Student: The target is a bacterial cobalamin adenosyltransferase: MSLVLSVPSSVITASAASLACQAAVAHAEALGIRINVAVTDASGTLAAFLRMPNAFLHSIDIAIDKAYTAASFGFPTSQWGGVIGDDELLRIGLNQRQRLVLFGGGLPIVAGGQRIGGIGVSGGSAEQDEACARAGLKALGLD

The starting binder is a nanobody: EVQLVESGGGVVQPGGSLRLSCVASRITISIDFMAWYRQTPGNQRDWLATIAPSGMTAYADSVKGRFTVSRDNAKNTVYLQMNSLRPEDTALYYCRDLTGDYWGQGTLVTVSS

Modelled complex:
């Protein structure tokens, strides 16, 4: 038996990433909020980004980091409260990590059982941001 | 009240074609993401295709290359062209406005020899 040196992986296409961003923006318009939306591939590398005019400046990097966090950990960023639970050292330690977003608005992108990326939205409440991210997944048939 | 009305379903032989229509009323769908789903008895609705206002499309692997979604904004209508139909395509087909979260009532497609 020989050592396996590599495994296949899947990444989101540019077209799918762009479509998801467009759908998130369409949902934000329906909600009456202004967002930044980012999609990363499975490695956390930015694949697509859209900014609505006058969306908050700080929400640019927050949206990107929500997508990055969701691609990295594979669960919605809204779930961090449950993951951390009562572990105070974990809460403090995770909060010290750059680019780690511990509140809602980031969702993993999973197709055919494989994580192919992450989507992150920032500009409204955490709940609204997650709804916009989910609209992106719905446009891809992944909700 | 908003309505999405599907039509064009029917009985067709394997390998045949059908074109479904979804006409919207009480909303203008030109700026909406629109999608098609289908459902077999006892199962959840399966996503088939999405069309963005920009005209960008996405398809489920099971229908890619056989089904084409399109829109005619002047008629406030979305279409699903279904080619090379198979018995497993037999289902109730639904139109959905993803932006407004509205569903149609469905049109039945039966593919049988």

How does it sit, numbering each chain sequentially?

Tutor: Every structure and binding verdict here comes from computation, not experiment. The binder covers a mostly helical patch. Its CDR1 Phe33 lies against target Leu19, Gln22, Ala23, Ala26 and Ala139, and framework Trp47 against Leu140 and Gly141. In CDR2, Thr50 hydrogen-bonds to the target's Ala139 backbone and Ser54 to Gln22, while Met56 meets Ser15 and Leu19. CDR3's Arg96 and Leu98 sit by target Lys138.

Student: Binder Ile31 has no stable contact, and Ala58 grazes target Leu19 and Ala139. True or false: p.Ile31Thr/p.Ala58Leu would cost some binding.

Tutor: False; predicted binding improves, and both mutations carry forward. Leu58 nestles against target Leu19 and Leu140, and Thr31 brushes Ala26. Binder Thr99 gains target Ala26 and His27, while Met56 leaves Ser15. Leucine plausibly fills a hydrophobic gap, though neither mutation is isolated.

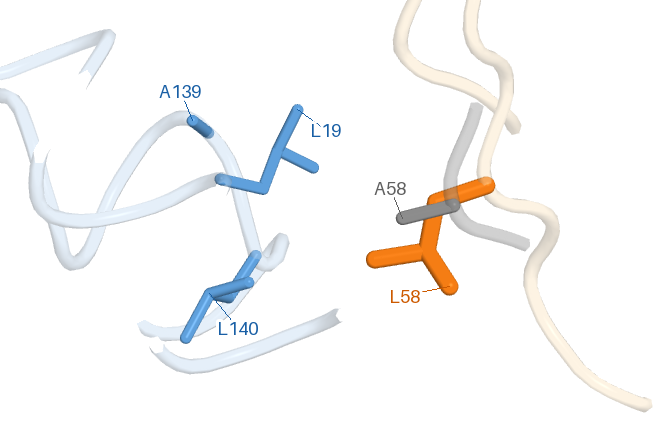
Position 58 in p.Ala58Leu, old side chain gray and new orange, with target Leu19, Ala139 and Leu140 in blue. Throughout, dashed lines are the polar contacts of just the one model drawn; the text follows the consensus of the predictions, so the two can differ.

Student: Does p.Ile29Val, at a CDR1 residue without lasting target contact, hurt or help?

Tutor: It hurts predicted binding. Valine makes no contact either, but a salt bridge from binder Arg96 to target Asp143 disappears, so the effect may be indirect.

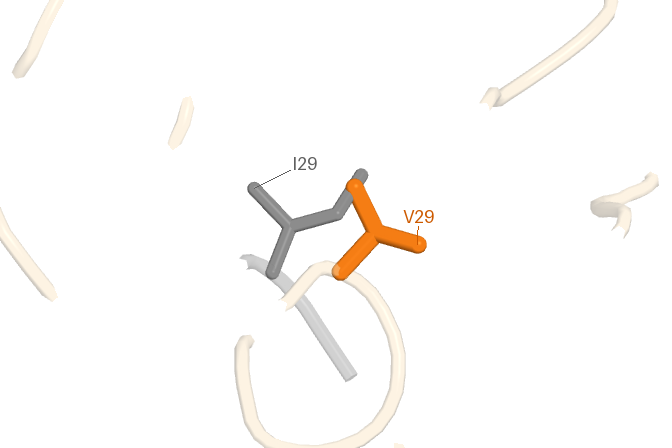
The p.Ile29Val site, with no target residue close enough to draw.

Student: Binder Thr99 touches target Ala26 and forms a backbone hydrogen bond with His27; Asp101 skims Lys138. Is p.Thr99Pro/p.Asp101Thr predicted to bind more strongly?

Tutor: No, more weakly. Pro99 loses those contacts, although Thr101 hydrogen-bonds to target Lys138. Proline may constrain CDR3, or removing a negative charge near lysine may matter.

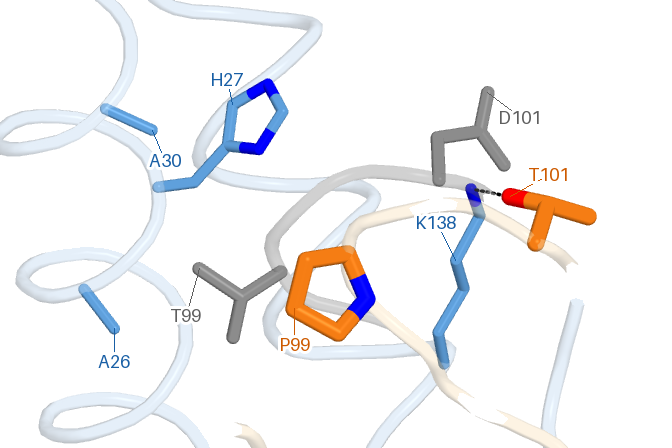
The p.Thr99Pro/p.Asp101Thr sites with target Ala26, His27, Ala30 and Lys138.

Student: True or false: p.Thr99Asn, at that same contact with target Ala26 and His27, would cost binding.

Tutor: False; predicted binding rises, making this the best design so far. Asn99 also loses those contacts, so they seem dispensable. Binder Thr50 gains target Leu19, Leu58 gains Ala16, and Leu98 forms a backbone hydrogen bond with Lys138, though Phe33 leaves Ala139. The binder may settle better overall.

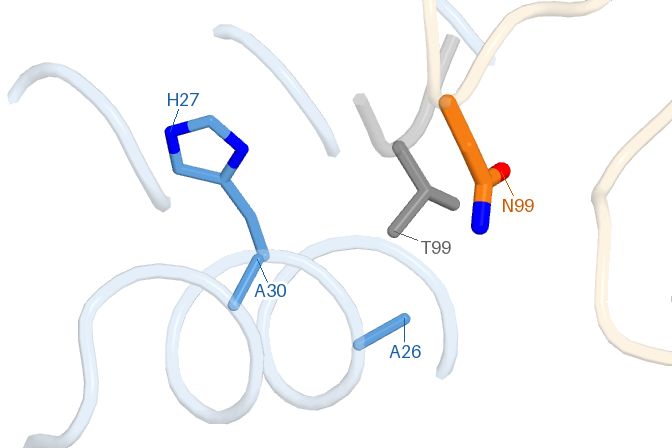
The p.Thr99Asn site with target Ala26, His27 and Ala30.

Student: Binder Leu58 now meets target Ala16, Leu19 and Leu140. Does p.Leu58Phe hurt or help?

Tutor: It hurts predicted binding badly. Phe58 trades target Leu140 for Ser15, binder Thr50 loses Leu19, and Leu98 loses its hydrogen bond. The ring probably fits this space poorly.

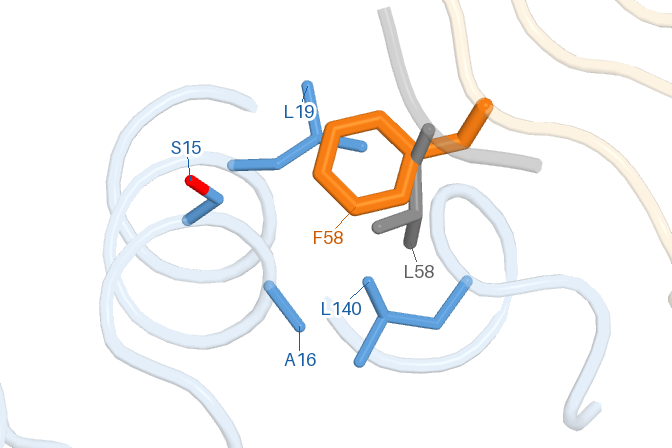
The p.Leu58Phe site with target Ser15, Ala16, Leu19 and Leu140.

Student: Binder Phe33 covers target Leu19, Gln22, Ala23 and Ala26. Is p.Phe33Trp predicted to bind more strongly?

Tutor: No, far more weakly. Tryptophan keeps those partners and adds Ala139, so the contacts don't explain it. Its larger ring may crowd the helix.

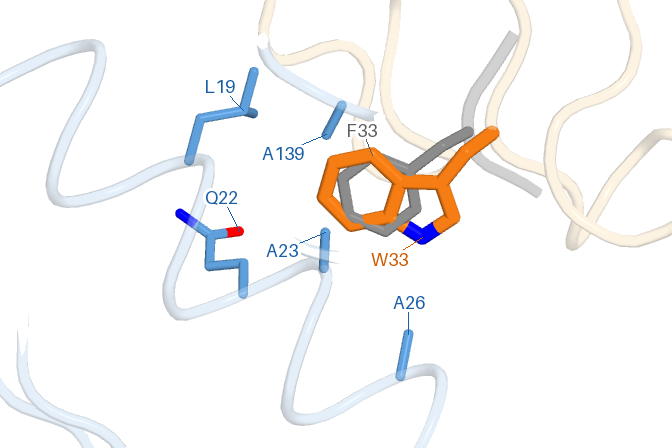
The p.Phe33Trp site with target Leu19, Gln22, Ala23, Ala26 and Ala139.

Student: Besides Phe33 on that helix, binder Arg96 lies against the like-charged target Lys138 and pairs with Asp143. True or false: p.Phe33Ser/p.Arg96Lys would cost binding.

Tutor: True; predicted binding falls sharply, with no reliable placement. Serine gives up the aromatic surface, and lysine keeps the charge but changes its geometry. Either could be responsible.

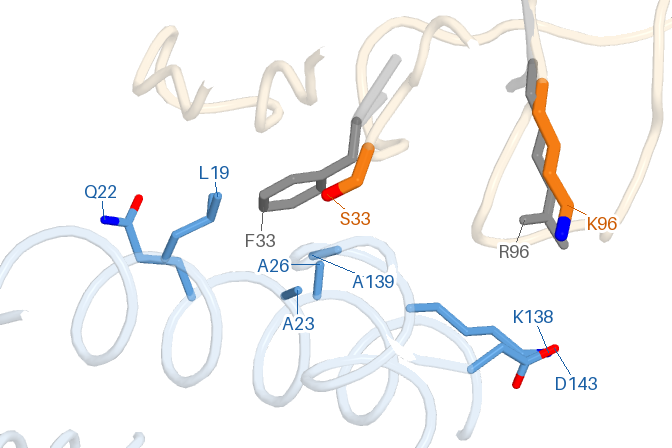
The p.Phe33Ser/p.Arg96Lys sites with target Leu19, Gln22, Ala23, Ala26, Lys138, Ala139 and Asp143.

Student: Binder Thr50 touches target Leu19 and Ala139, bonding to the latter's backbone; Asp101 grazes Lys138. Does p.Thr50Trp/p.Asp101Glu hurt or help?

Tutor: It hurts greatly in the prediction, leaving the docking uncertain. Tryptophan may be too bulky for threonine's niche, but glutamate could contribute.

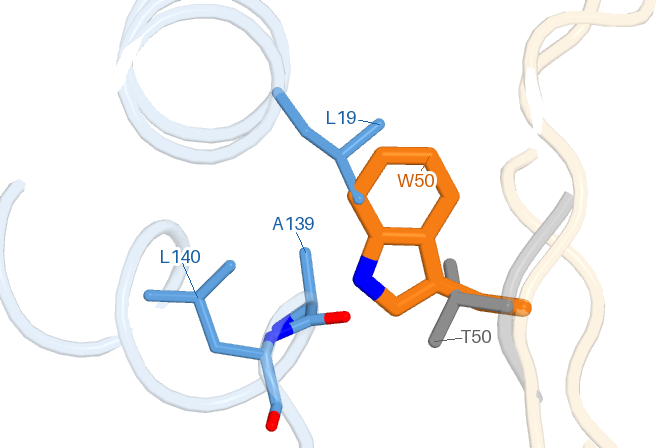
The p.Thr50Trp site, overlaid on the earlier design's pose, with target Leu19, Ala139 and Leu140.

Student: Binder Ser54 now only brushes target Gln22. Is p.Thr50Trp/p.Ser54Leu, also replacing that hydrogen-bonding threonine, predicted to bind more strongly?

Tutor: No, far more weakly, again without a dependable pose. The shared Trp50 is the natural suspect, though it never appears alone.

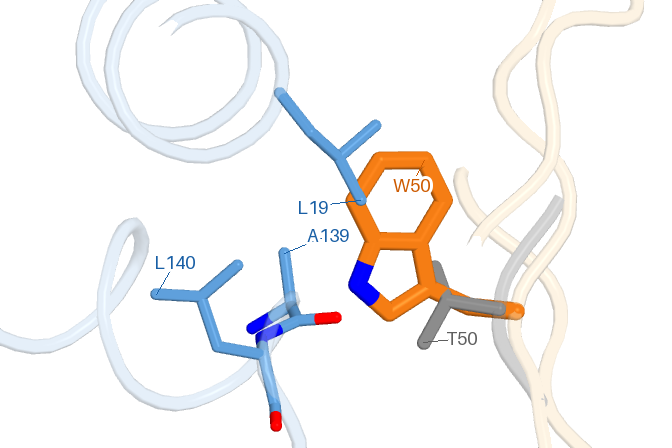
This mutant's p.Thr50Trp site, overlaid on the earlier pose, with target Leu19, Ala139 and Leu140.

Student: Binder Thr50 and Leu58 both touch target Leu19. True or false: p.Thr50Asn/p.Leu58Phe would cost binding.

Tutor: True; the predicted loss is large, and no convincing arrangement emerges. Phe58 is already damaging alone, so asparagine's share is unclear.

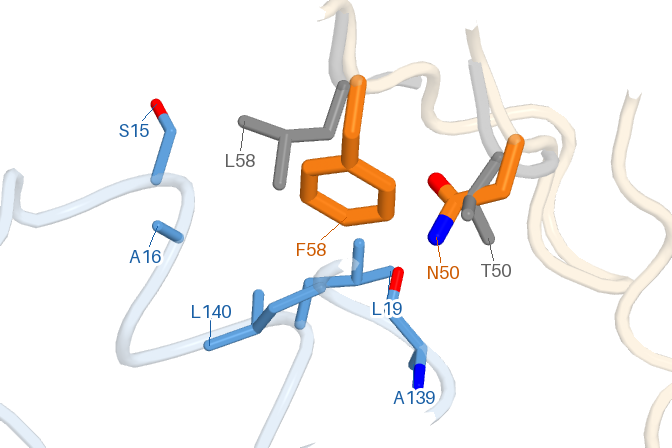
The p.Thr50Asn/p.Leu58Phe sites, overlaid on the earlier pose, with target Ser15, Ala16, Leu19, Ala139 and Leu140.

Student: Binder Leu98 rests against target Lys138 and Ala139, with a backbone hydrogen bond to the lysine, which Asp101 skims. Does p.Leu98Ser/p.Asp101Asn hurt or help?

Tutor: It hurts predicted binding severely. Both new residues merely graze Lys138. Binder Phe33 loses target Ala26, Leu58 loses Leu140, and Arg96 stops pressing against Lys138. Losing leucine's bulk or aspartate's charge may loosen the whole interface.

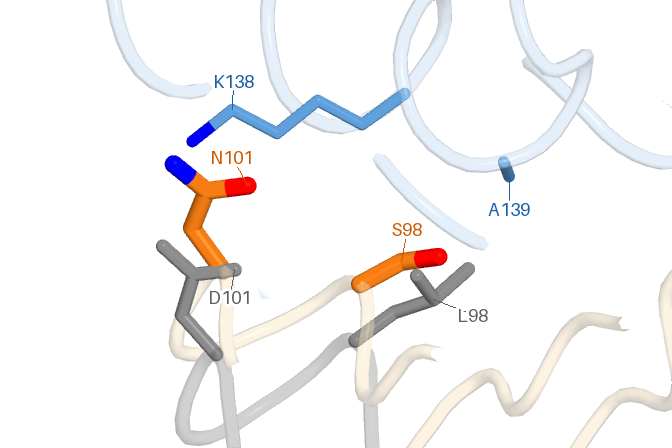
The p.Leu98Ser/p.Asp101Asn sites with target Lys138 and Ala139.

Student: Is p.Leu98Ile, at the same contact with target Lys138 and Ala139, predicted to bind more strongly?

Tutor: No, far more weakly. Isoleucine keeps both partners but loses the backbone hydrogen bond. Binder Thr50 loses target Leu19, while Phe33 regains Ala139. Branching nearer the backbone may shift the loop.

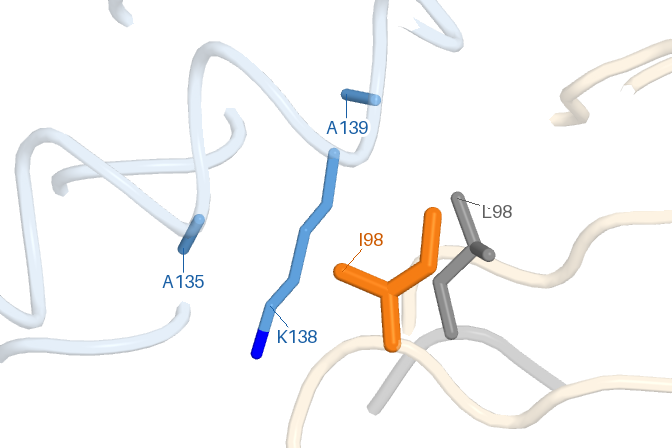
The p.Leu98Ile site with target Ala135, Lys138 and Ala139.

Student: Binder Met56 lies against target Ser18 and Leu19. True or false: p.Met56Leu would cost binding.

Tutor: False; predicted binding is about the same, so methionine stays. Leucine drops Ser18 but keeps Leu19, suggesting that the hydrophobic contact matters more.

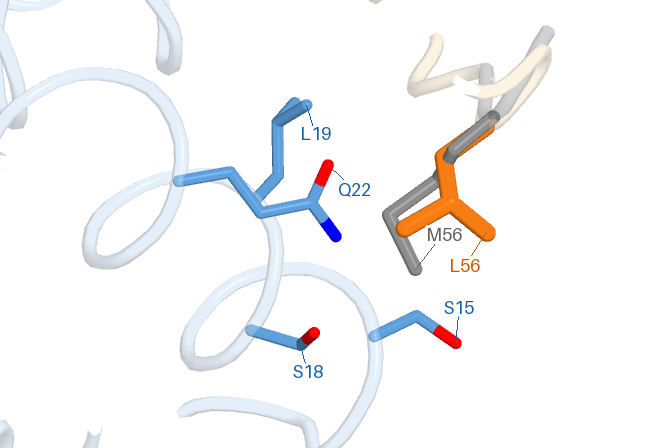
The p.Met56Leu site with target Ser15, Ser18, Leu19 and Gln22.

Student: Does p.Leu58Asp, facing target Ala16, Leu19 and Leu140, hurt or help?

Tutor: It hurts predicted binding heavily, and the binder's position becomes uncertain. Burying a charge among nonpolar side chains is probably too costly.

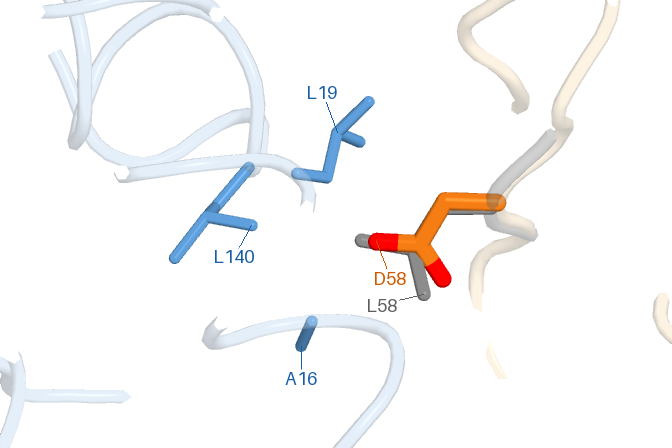
The p.Leu58Asp site, overlaid on the earlier pose, with target Ala16, Leu19 and Leu140.

Student: Is p.Leu58Ile, in that same patch, predicted to bind more strongly?

Tutor: No, more weakly. Isoleucine keeps target Ala16 and Leu19 but misses Leu140, and binder Thr50 loses Leu19. Shape seems to matter alongside hydrophobicity.

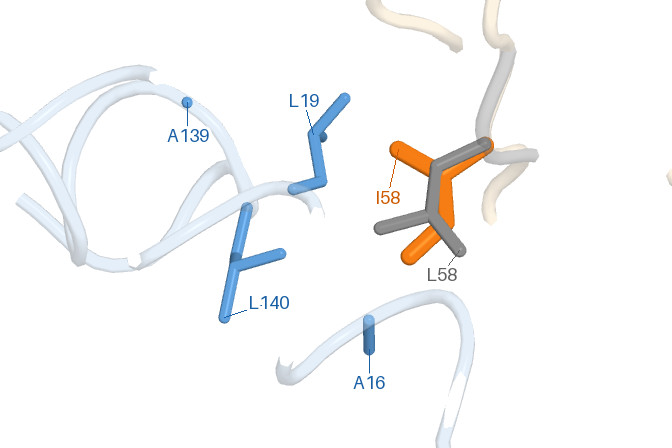
The p.Leu58Ile site with target Ala16, Leu19, Ala139 and Leu140.

Student: With binder Leu58 in that patch and Leu98 against target Lys138 and Ala139, true or false: p.Leu58Met/p.Leu98Asp would cost binding.

Tutor: True; predicted binding drops steeply, without a trustworthy pose. Aspartate might attract lysine, but it sacrifices nonpolar contact. Methionine's role can't be separated.

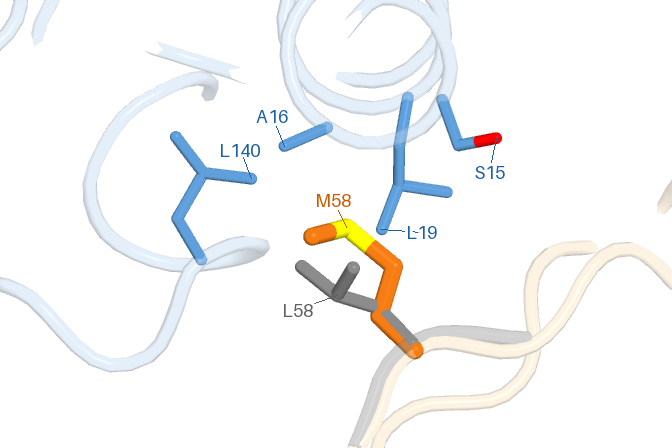
The p.Leu58Met site, overlaid on the earlier pose, with target Ser15, Ala16, Leu19 and Leu140.

Student: Which design is best overall?

Tutor: It is p.Ile31Thr/p.Ala58Leu/p.Thr99Asn, with a confidently modelled interface and far better predicted binding than the start: EVQLVESGGGVVQPGGSLRLSCVASRITISTDFMAWYRQTPGNQRDWLATIAPSGMTLYADSVKGRFTVSRDNAKNTVYLQMNSLRPEDTALYYCRDLNGDYWGQGTLVTVSS

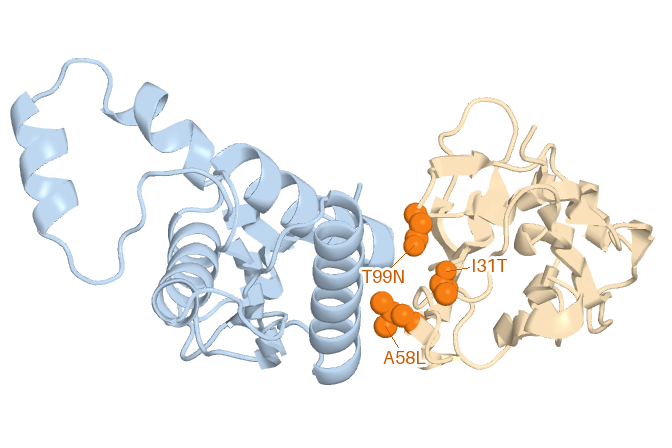
The final complex, target pale blue and binder pale orange, with side chains that differ from the start as orange spheres.

Student: What does this target want from a binder?

Tutor: The predictions favor closely fitted hydrophobic side chains around target Leu19, Ala139 and Leu140. On the binder, that means phenylalanine at 33, leucine at 58 reaching both target leucines, and leucine at 98 with its backbone bond to Lys138. Trp47, Thr50 with its hydrogen bond, and Arg96 with its salt bridge complete the interface, though none is varied alone. Position 56 accepts methionine or leucine, and asparagine beats threonine at 99 without steady contact.

The predictions argue against larger rings at 33 or 58, aspartate at 58, and probably bulk at 50 or polar residues at 33 and 98. Even conservative changes fare worse: isoleucine at 58 or 98, and valine at 29.